The target is a DUF3467 domain-containing protein.

Target sequence: MDTPPPEIQIEIDEPTAKGLYTNLALISHSETEFVLDFTFLQPQPRKAKVHTRIITSPVHAKRFLWALQDNLRKFETRFGEIQAGRPPQEGSKPVDFYQ

Starting binder sequence: GDITFDGGMLRFKDKDGRDVTIVFLSDAALELFMKILQILIKLLDKDKDDKDIKDIDDEEAEEVKDFFADNPEVFKSLFENKDLKSLLKLFENQ

Here is the predicted structure of the unmutated complex.
Amino acid sequence: MDTPPPEIQIEIDEPTAKGLYTNLALISHSETEFVLDFTFLQPQPRKAKVHTRIITSPVHAKRFLWALQDNLRKFETRFGEIQAGRPPQEGSKPVDFYQ
Amino acid sequence: GDITFDGGMLRFKDKDGRDVTIVFLSDAALELFMKILQILIKLLDKDKDDKDIKDIDDEEAEEVKDFFADNPEVFKSLFENKDLKSLLKLFENQ
């Protein structure tokens, strides 16, 4: 008589479950890592201190993007299109800020 | 040197040449960032006569100093561009 192996459990503590409000994100990368910084830009005092840094691999960042896109598509099927303004355009003509 | 802004995303290269994207997740965050830029332009636009220099608001100068002291180095890389008025116009044309 075999006992099944224990399941892997995902746990979250109460402070983490409360979440963190963010209104500004910074995305950058090196050859080996993606860095996602999340911050709350405050009106008073005027600060944009990073409260959360996520460091992940390029492969994992790409998989996260796919998962987010899939979840957004499902949301829009149920609740209608999200109006997020004009999407960014590839090849947009940049404004030259150097001499 | 090229900076672009569309779709709520500001794209530039930092001083090390790394691609950086700043995402403004709310209109209020963009509005506040533009205010900080306006104050910085005032502080750097010292082509006014000596009387105008004396009229620079000390509270505004302190707010910009606090912003640079308390925020990621990447913001300094963005603001090292010398044509900050053109950057402000980029945000305003969206």
């Amino acid at each position: 008589m075999d006992t099944p192996p224990p399941e892997i459990q995902i746990e979250i503590d109460e402070p983490t479950a409360k979440g963190l409000y963010t209104n500004l994100a910074l995305i950058s990368h090196s050859e080996t890592e993606f860095v996602l910084d999340f911050t709350f830009l405050q009106p008073q005092p005027r600060k944009a201190k990073v409260h959360t840094r996520i460091i992940t691999s390029p492969v994992h960042a790409k998989r996260f993007l796919w998962a987010l896109q899939d979840n957004l598509r499902k949301f829009e099927t149920r609740f209608g299109e999200i109006q997020a303004g004009r999407p960014p355009q590839e090849g947009s003509k940049p404004v030259d800020f150097y001499q | 040197g090229d900076i672009t802004f569309d779709g709520g995303m500001l794209r530039f290269k930092d001083k090390d040449g790394r691609d950086v994207t700043i995402v403004f997740l709310s209109d209020a965050a963009l509005e506040l960032f533009m205010k900080i830029l306006q104050i910085l332009i005032k502080l750097l636009d010292k082509d006014k006569d000596d009387k105008d220099i004396k009229d620079i608001d000390d509270e505004e100068a302190e707010e910009v100093k606090d912003f640079f002291a308390d925020n990621p180095e990447v913001f300094k890389s963005l603001f090292e561009n010398k044509d900050l008025k053109s950057l402000l116009k980029l945000f305003e044309n969206q």

All structures and binding effects described here are computed predictions, not measurements.

## Variant 1: positions 32, 33 and 90

Mutating the binder's Leu32 to His, Phe33 to Leu and Leu90 to Ile is predicted to make binding much weaker. In the parent sequence, Leu32 lies in the first helix, against target Leu41, Gln42, Pro43 and Arg46. Phe33 only grazes target Leu41, and Leu90, in the fourth helix, has no consistent contact. A rigid, polar imidazole may fit poorly where Leu32 sits, but the variant cannot be placed reliably on the target, and the other mutations could disturb the binder's own packing.

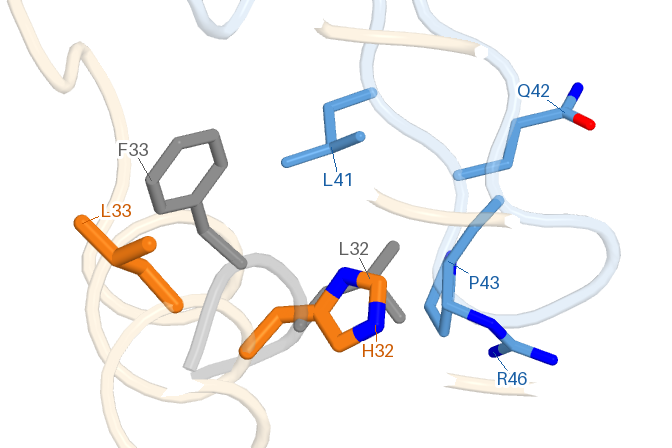
Leu32 to His and Phe33 to Leu near target Leu41, Gln42, Pro43 and Arg46, with old side chains in gray, new ones in orange and target residues in blue. In every panel, a dashed line is a polar contact in that particular model; the description keeps to bonds found in a majority of the models.

## Variant 2: positions 23 and 25

With Val23 to Gln and Leu25 to Thr, the modelled binder seems to hold the target far less strongly than the parent sequence. Val23, in the third strand, forms a backbone hydrogen bond with target Ala25. Leu25, just beyond it, bonds to the backbone of target Asn23 and rests against target Thr22, Asn23 and Leu24. The variant has no dependable bound structure. Both replacements are more polar, so they may remove nonpolar support for this strand pairing.

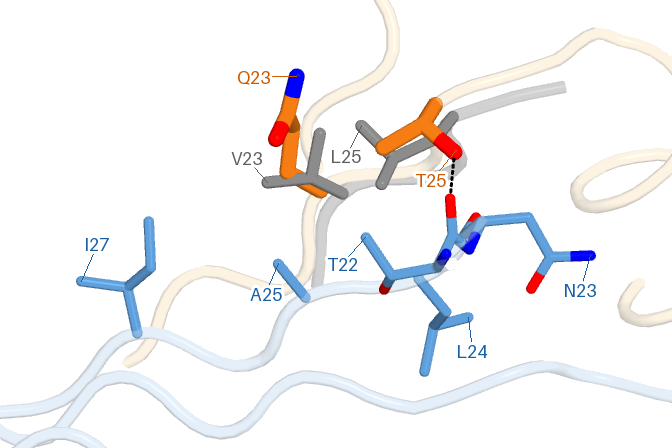
Val23 to Gln and Leu25 to Thr beside target residues 22 to 25 and Ile27.

## Variant 3: positions 6 and 29

Compared with the parent sequence, the variant with Asp6 to Gln and Ala29 to Thr ranks lower for predicted binding. In the first strand, Gln6 keeps the aspartate's contact with target Pro88 and its hydrogen bond to the Gln89 backbone. In the first helix, Ala29 simply touches target Asn23, whereas Thr29 hydrogen-bonds to it and also reaches target Leu24 and Leu41. These added contacts do not explain the decline.

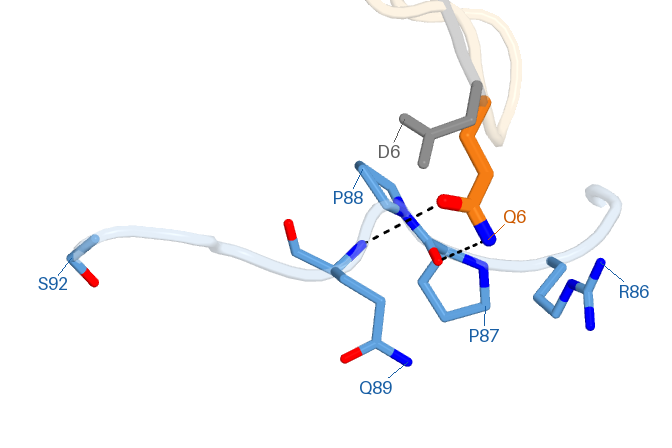
Asp6 to Gln near target Arg86, Pro88 and Gln89.

## Variant 4: positions 70 and 75

On this prediction, Asp70 to Glu together with Phe75 to Tyr would weaken binding. Asp70, in the second helix, lies against target Lys47, while the longer glutamate merely brushes target Ala48. The loop residue Phe75 touches target Leu26, a contact that tyrosine does not maintain. Binder Glu60 gains a contact with target Arg46, but this apparently does not compensate, and either mutation could be responsible.

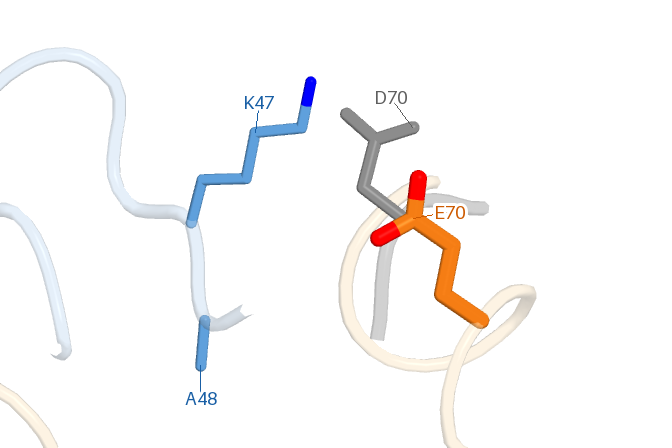
Asp70 to Glu beside target Lys47 and Ala48.

## Variant 5: positions 24 and 86

The variant carrying Phe24 to Tyr and Ser86 to Trp appears, in the model, to bind much less strongly than the parent sequence. Phe24, in the third strand, rests on target Leu24, whereas Ser86, in the fourth helix, makes no regular target contact. No reliable complex emerges. The added hydroxyl may be unwelcome in a nonpolar setting, or the bulky tryptophan may disrupt the binder itself.

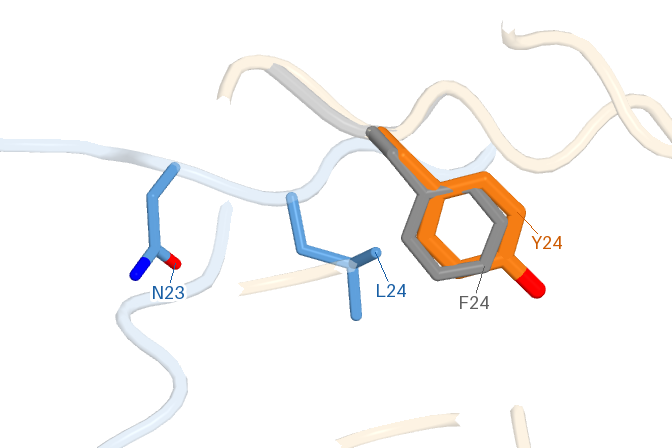
Phe24 to Tyr beside target Asn23 and Leu24.

## Variant 6: positions 71 and 83

Set against the parent sequence, Asn71 to Leu with Asp83 to Leu ranks about equally for predicted binding, and neither is adopted. Asn71, in a loop, touches target Ala48 and hydrogen-bonds to its backbone. Leucine has no polar group to offer and loses both interactions. Position 83, also in a loop, stays clear of the target. The Asn71 hydrogen bond therefore seems dispensable in this setting.

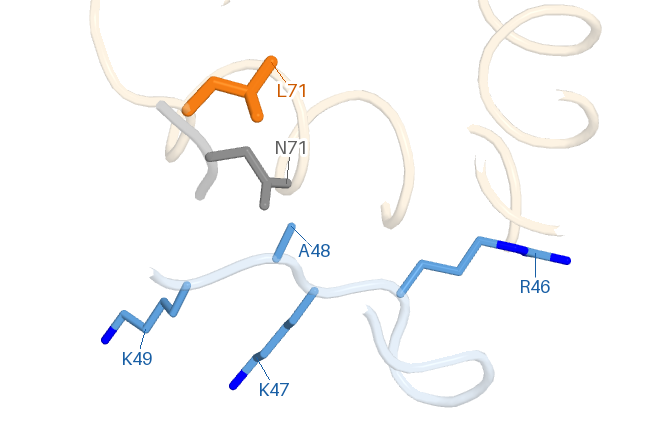
Asn71 to Leu near target Arg46, Lys47, Ala48 and Lys49.

## Variant 7: positions 9 and 19

Met9 to Tyr combined with Asp19 to Gln is expected to weaken binding. The flexible Met9, in the second strand, lies against target Pro88, and the stiffer tyrosine loses this contact. In the third strand, Gln19 settles against target His29, which aspartate only skims. Elsewhere, binder Pro72 meets target Val50, but target Arg46 loses its contact with binder Ile36 and its salt bridge to binder Glu63. The losses plausibly outweigh the gains.

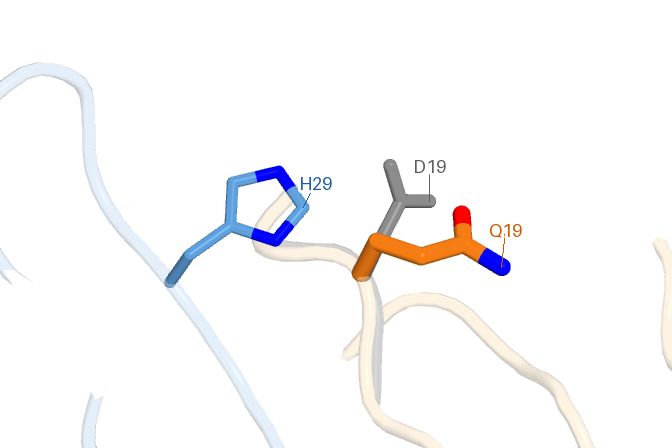
Asp19 to Gln beside target His29.

## Variant 8: positions 72 and 81

With Pro72 to Leu and Asn81 to Leu, the binder seems to have lower predicted affinity than the parent sequence. Neither loop position holds a lasting target contact before or after mutation, so the interface offers no explanation. Proline and asparagine often support turns, and replacing them may alter the binder's shape.

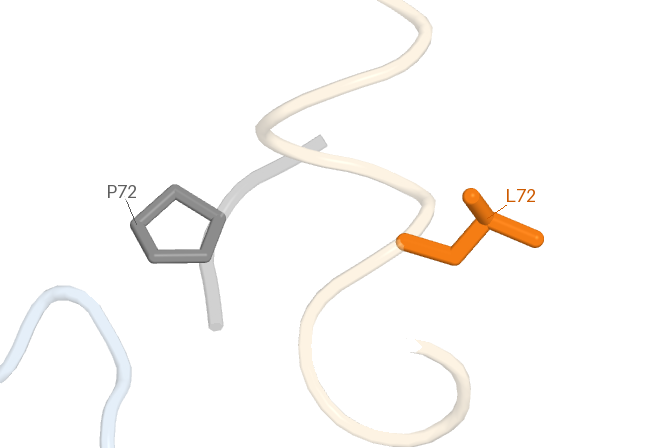
Pro72 to Leu, with the old binder superimposed on the new pose and no target residue near enough to draw.

## Variant 9: positions 25 and 35

Relative to the parent sequence, the variant with Leu25 to Ile and Lys35 to Arg ranks lower for computed binding. Its position on the target is uncertain. Isoleucine keeps the nonpolar character of Leu25 but, like threonine, branches close to the backbone, which may hinder the fit against target Thr22, Asn23 and Leu24. Lys35, in the first helix, is just within reach of target Arg46, and arginine retains a positive charge near that positive residue.

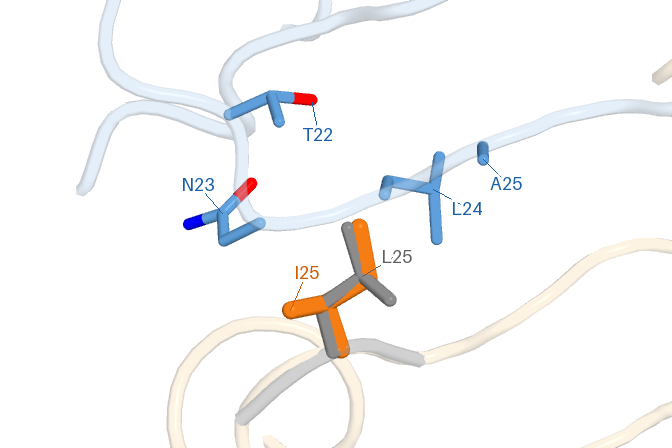
Leu25 to Ile beside target Thr22, Asn23, Leu24 and Ala25.

## Variant 10: positions 21 and 35

On this prediction, Thr21 to Ser together with Lys35 to Glu would strengthen binding, and the variant becomes the parent sequence. Ser21 preserves the third strand's backbone hydrogen bond with target Ile27. Glu35 reverses the charge beside target Arg46, turning a glancing contact into a salt bridge. Binder Arg11 also gains a hydrogen bond to the target Gln89 backbone. Charge complementarity is the most natural explanation, although the mutations are not tested separately.

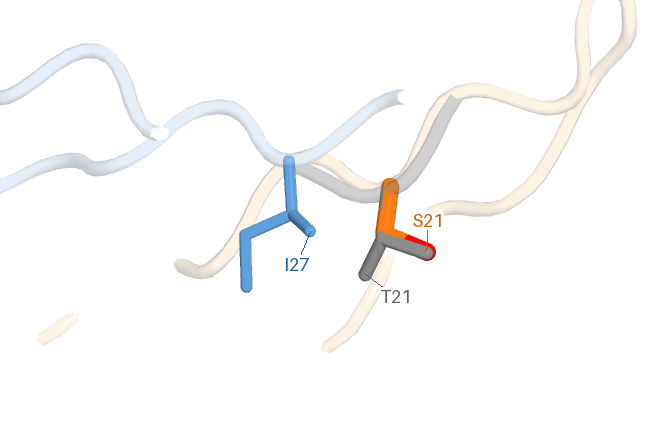
Thr21 to Ser beside target Ile27.

## Variant 11: positions 6, 22 and 70

The modelled variant with Asp6 to Leu, Ile22 to Val and Asp70 to Leu seems to bind less strongly than the parent sequence. Leu6 touches target Arg86, giving up the contact with target Pro88 and the hydrogen bond to target Gln89, whose bond with binder Arg11 also disappears. The smaller Val22, in the third strand, still meets target Leu24 and Leu26. Leu70 lies against target Thr39, Ala48, Lys49 and Val50, far more than aspartate does. The lost hydrogen bonds or reduced bulk at position 22 may outweigh this extra packing.

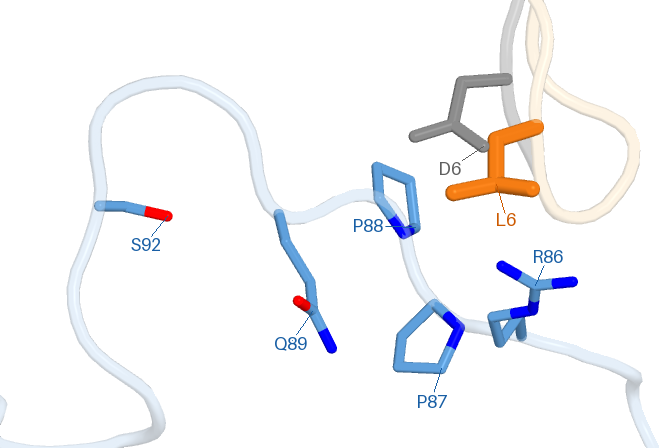
Asp6 to Leu near target Arg86, Pro88 and Gln89.

## Variant 12: positions 22, 32 and 75

Benchmarked against the parent sequence, the variant with Ile22 to Leu, Leu32 to Thr and Phe75 to Asp ranks higher for predicted binding, and all three are carried forward. Leu22 keeps the contacts with target Leu24 and Leu26. The compact Thr32 retains target Leu41, Pro43 and Arg46 but not Gln42. Phe75 has no persistent contact in this parent, and neither does Asp75.

Binder Val20 and Val23 now touch target Leu26 and Ala25, respectively, which suggests a closer fit between the strands. This comes despite binder Glu73 approaching the similarly charged target Asp37, and despite lost contacts from binder Asp19, Phe67 and Val74. No single mutation can be credited.

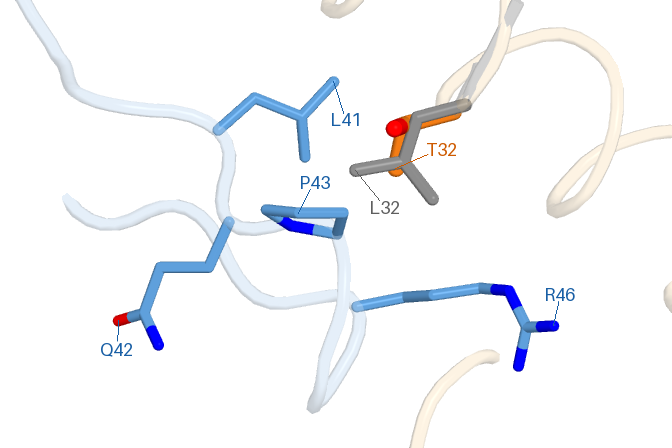
Leu32 to Thr beside target Leu41, Gln42, Pro43 and Arg46.

## Variant 13: positions 28 and 73

Ala28 to Gln with Glu73 to Gln is predicted to make binding stronger, and this variant becomes the parent sequence. Ala28, in the first helix, makes no stable target contact. The longer glutamine hydrogen-bonds to target Asn23 and the Leu41 backbone while resting on Pro43, linking a target strand to a nearby loop. The binder's loop residue Glu73 forms a salt bridge with target Arg53 but lies near target Asp37. Neutral Gln73 gives up both the attraction and the repulsion, and touches target Leu26. Either mutation could contribute.

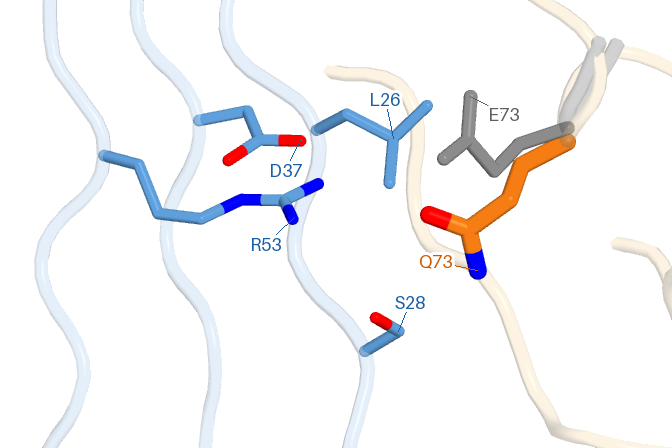
Glu73 to Gln among target Leu26, Ser28, Asp37 and Arg53.

## Variant 14: positions 25 and 81

With Leu25 to Tyr and Asn81 to Tyr, the binder appears in the model to bind far less strongly than the parent sequence. Tyr25 keeps the leucine's contacts and backbone hydrogen bond and also reaches target Ala25, which binder Val23 no longer touches. Position 81 remains away from the target. The ring may crowd the paired strands, consistent with a site that prefers leucine's shape. However, both variants replacing Asn81 also fare worse, so that mutation may share the cost.

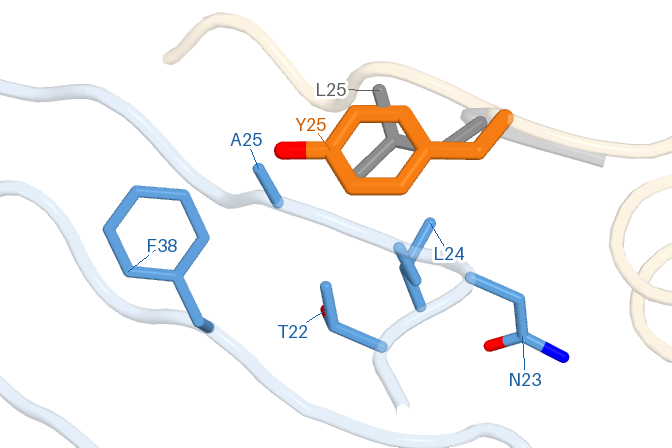
Leu25 to Tyr near target residues 22 to 25 and Phe38.

## Variant 15: positions 36 and 70

Compared with the parent sequence, the variant with Ile36 to Asn and Asp70 to Glu ranks far lower for predicted binding. Ile36, in the first helix, lies against target Arg46, and asparagine substitutes a hydrogen bond. Binder Thr32 and Ile39 also lose contact with that arginine, and Thr32 leaves target Pro43. Glu70 touches target Lys49 as Asp70 does. Binder Glu60 and Glu63 gain hydrogen bonds, apparently without compensating. Target Arg46 may need nonpolar support along its side chain as well as partners for its charge.

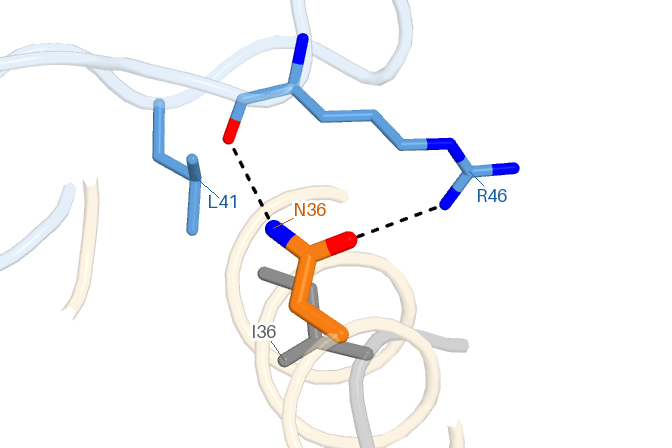
Ile36 to Asn beside target Leu41 and Arg46.

## Variant 16: positions 3 and 60

On this prediction, Ile3 to Val with Glu60 to Pro would leave binding essentially unchanged, and the parent sequence is kept. Position 3, in a loop, has no sustained target contact with either residue. Glu60, in the second helix, forms a salt bridge with target Arg46, which proline only grazes. That bridge may be redundant because binder Glu35 and Glu63 also pair with the arginine.

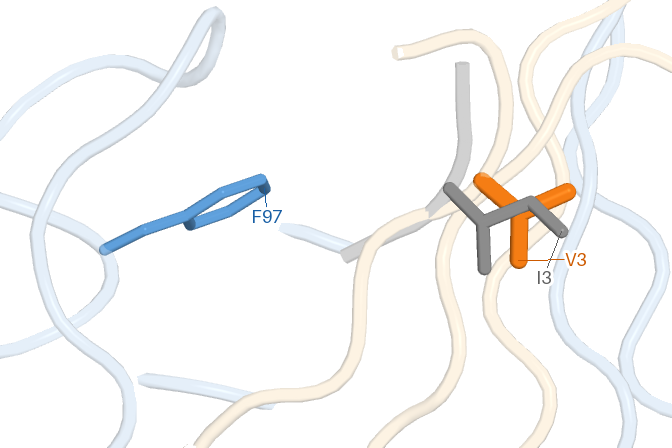
Ile3 to Val near target Phe97.

## Variant 17: positions 21 and 73

The variant with Ser21 to Thr and Gln73 to Asp seems, by prediction, to bind about as strongly as the parent sequence, which is retained. Thr21 keeps the backbone hydrogen bond with target Ile27. Asp73 still touches target Leu26 but brings a negative charge near target Asp37, and binder Thr32 loses contact with target Pro43. Unless the effects cancel, both positions are tolerant. This points indirectly to Glu35 and Gln28 as the likelier sources of the gains in variants 10 and 13.

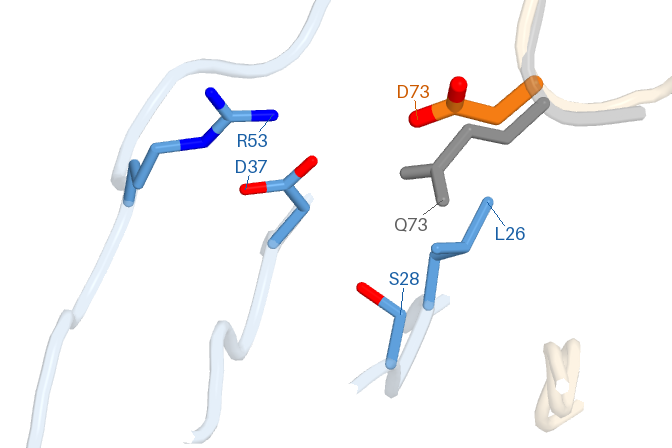
Gln73 to Asp among target Leu26, Ser28, Asp37 and Arg53.

## The resulting binder

The best design is variant 13, which ranks far above the starting binder for predicted binding and has a confidently modelled interface. It carries Thr21 to Ser, Ile22 to Leu, Ala28 to Gln, Leu32 to Thr, Lys35 to Glu, Glu73 to Gln and Phe75 to Asp.

Final sequence: GDITFDGGMLRFKDKDGRDVSLVFLSDQALETFMEILQILIKLLDKDKDDKDIKDIDDEEAEEVKDFFADNPQVDKSLFENKDLKSLLKLFENQ

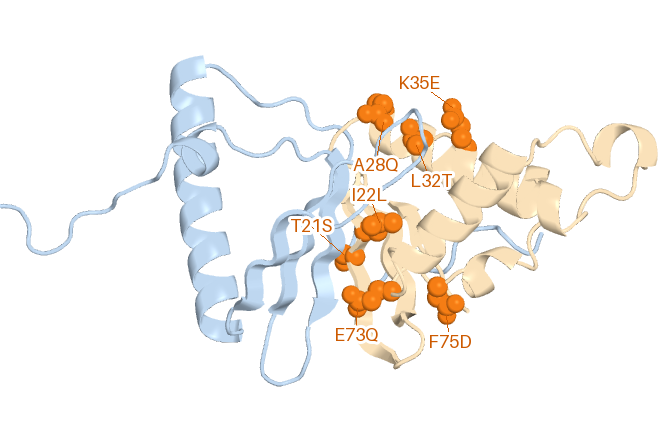
The final complex, with the target in pale blue, the binder in pale orange and side chains that differ from the start as orange spheres.

The predictions favor a binder strand that pairs with the backbone of target Asn23, Ala25 and Ile27. Nonpolar binder residues Val20, Leu22, Val23, Phe24 and Leu25 cover this stretch, particularly target Leu24 and Leu26, while position 21 accepts serine or threonine. Nearby, the preferred helix has a hydrogen-bonding glutamine at 28, alanine at 29 and a compact threonine at 32, facing target Asn23, Leu41 and Pro43.

Around target Arg46, the predictions favor acidic binder residues at 35 and 63 together with nonpolar Ile36 and Ile39. Binder Phe67 covers target Leu41 and Ala48, and binder Asp6 and Met9 hold the target loop around Pro88. Binder positions 60, 71 and 73 appear more forgiving.

Because every variant combines mutations, the cautions are provisional. The predictions argue against polar replacements at binder positions 23, 24 and 36, departures from leucine at 25, histidine at 32, a positive charge at 35, and replacing Asp6, Met9 or the loop residues Pro72 and Asn81. They also suggest that added contacts are of little value when they displace the packing along the target strand or around its Arg46.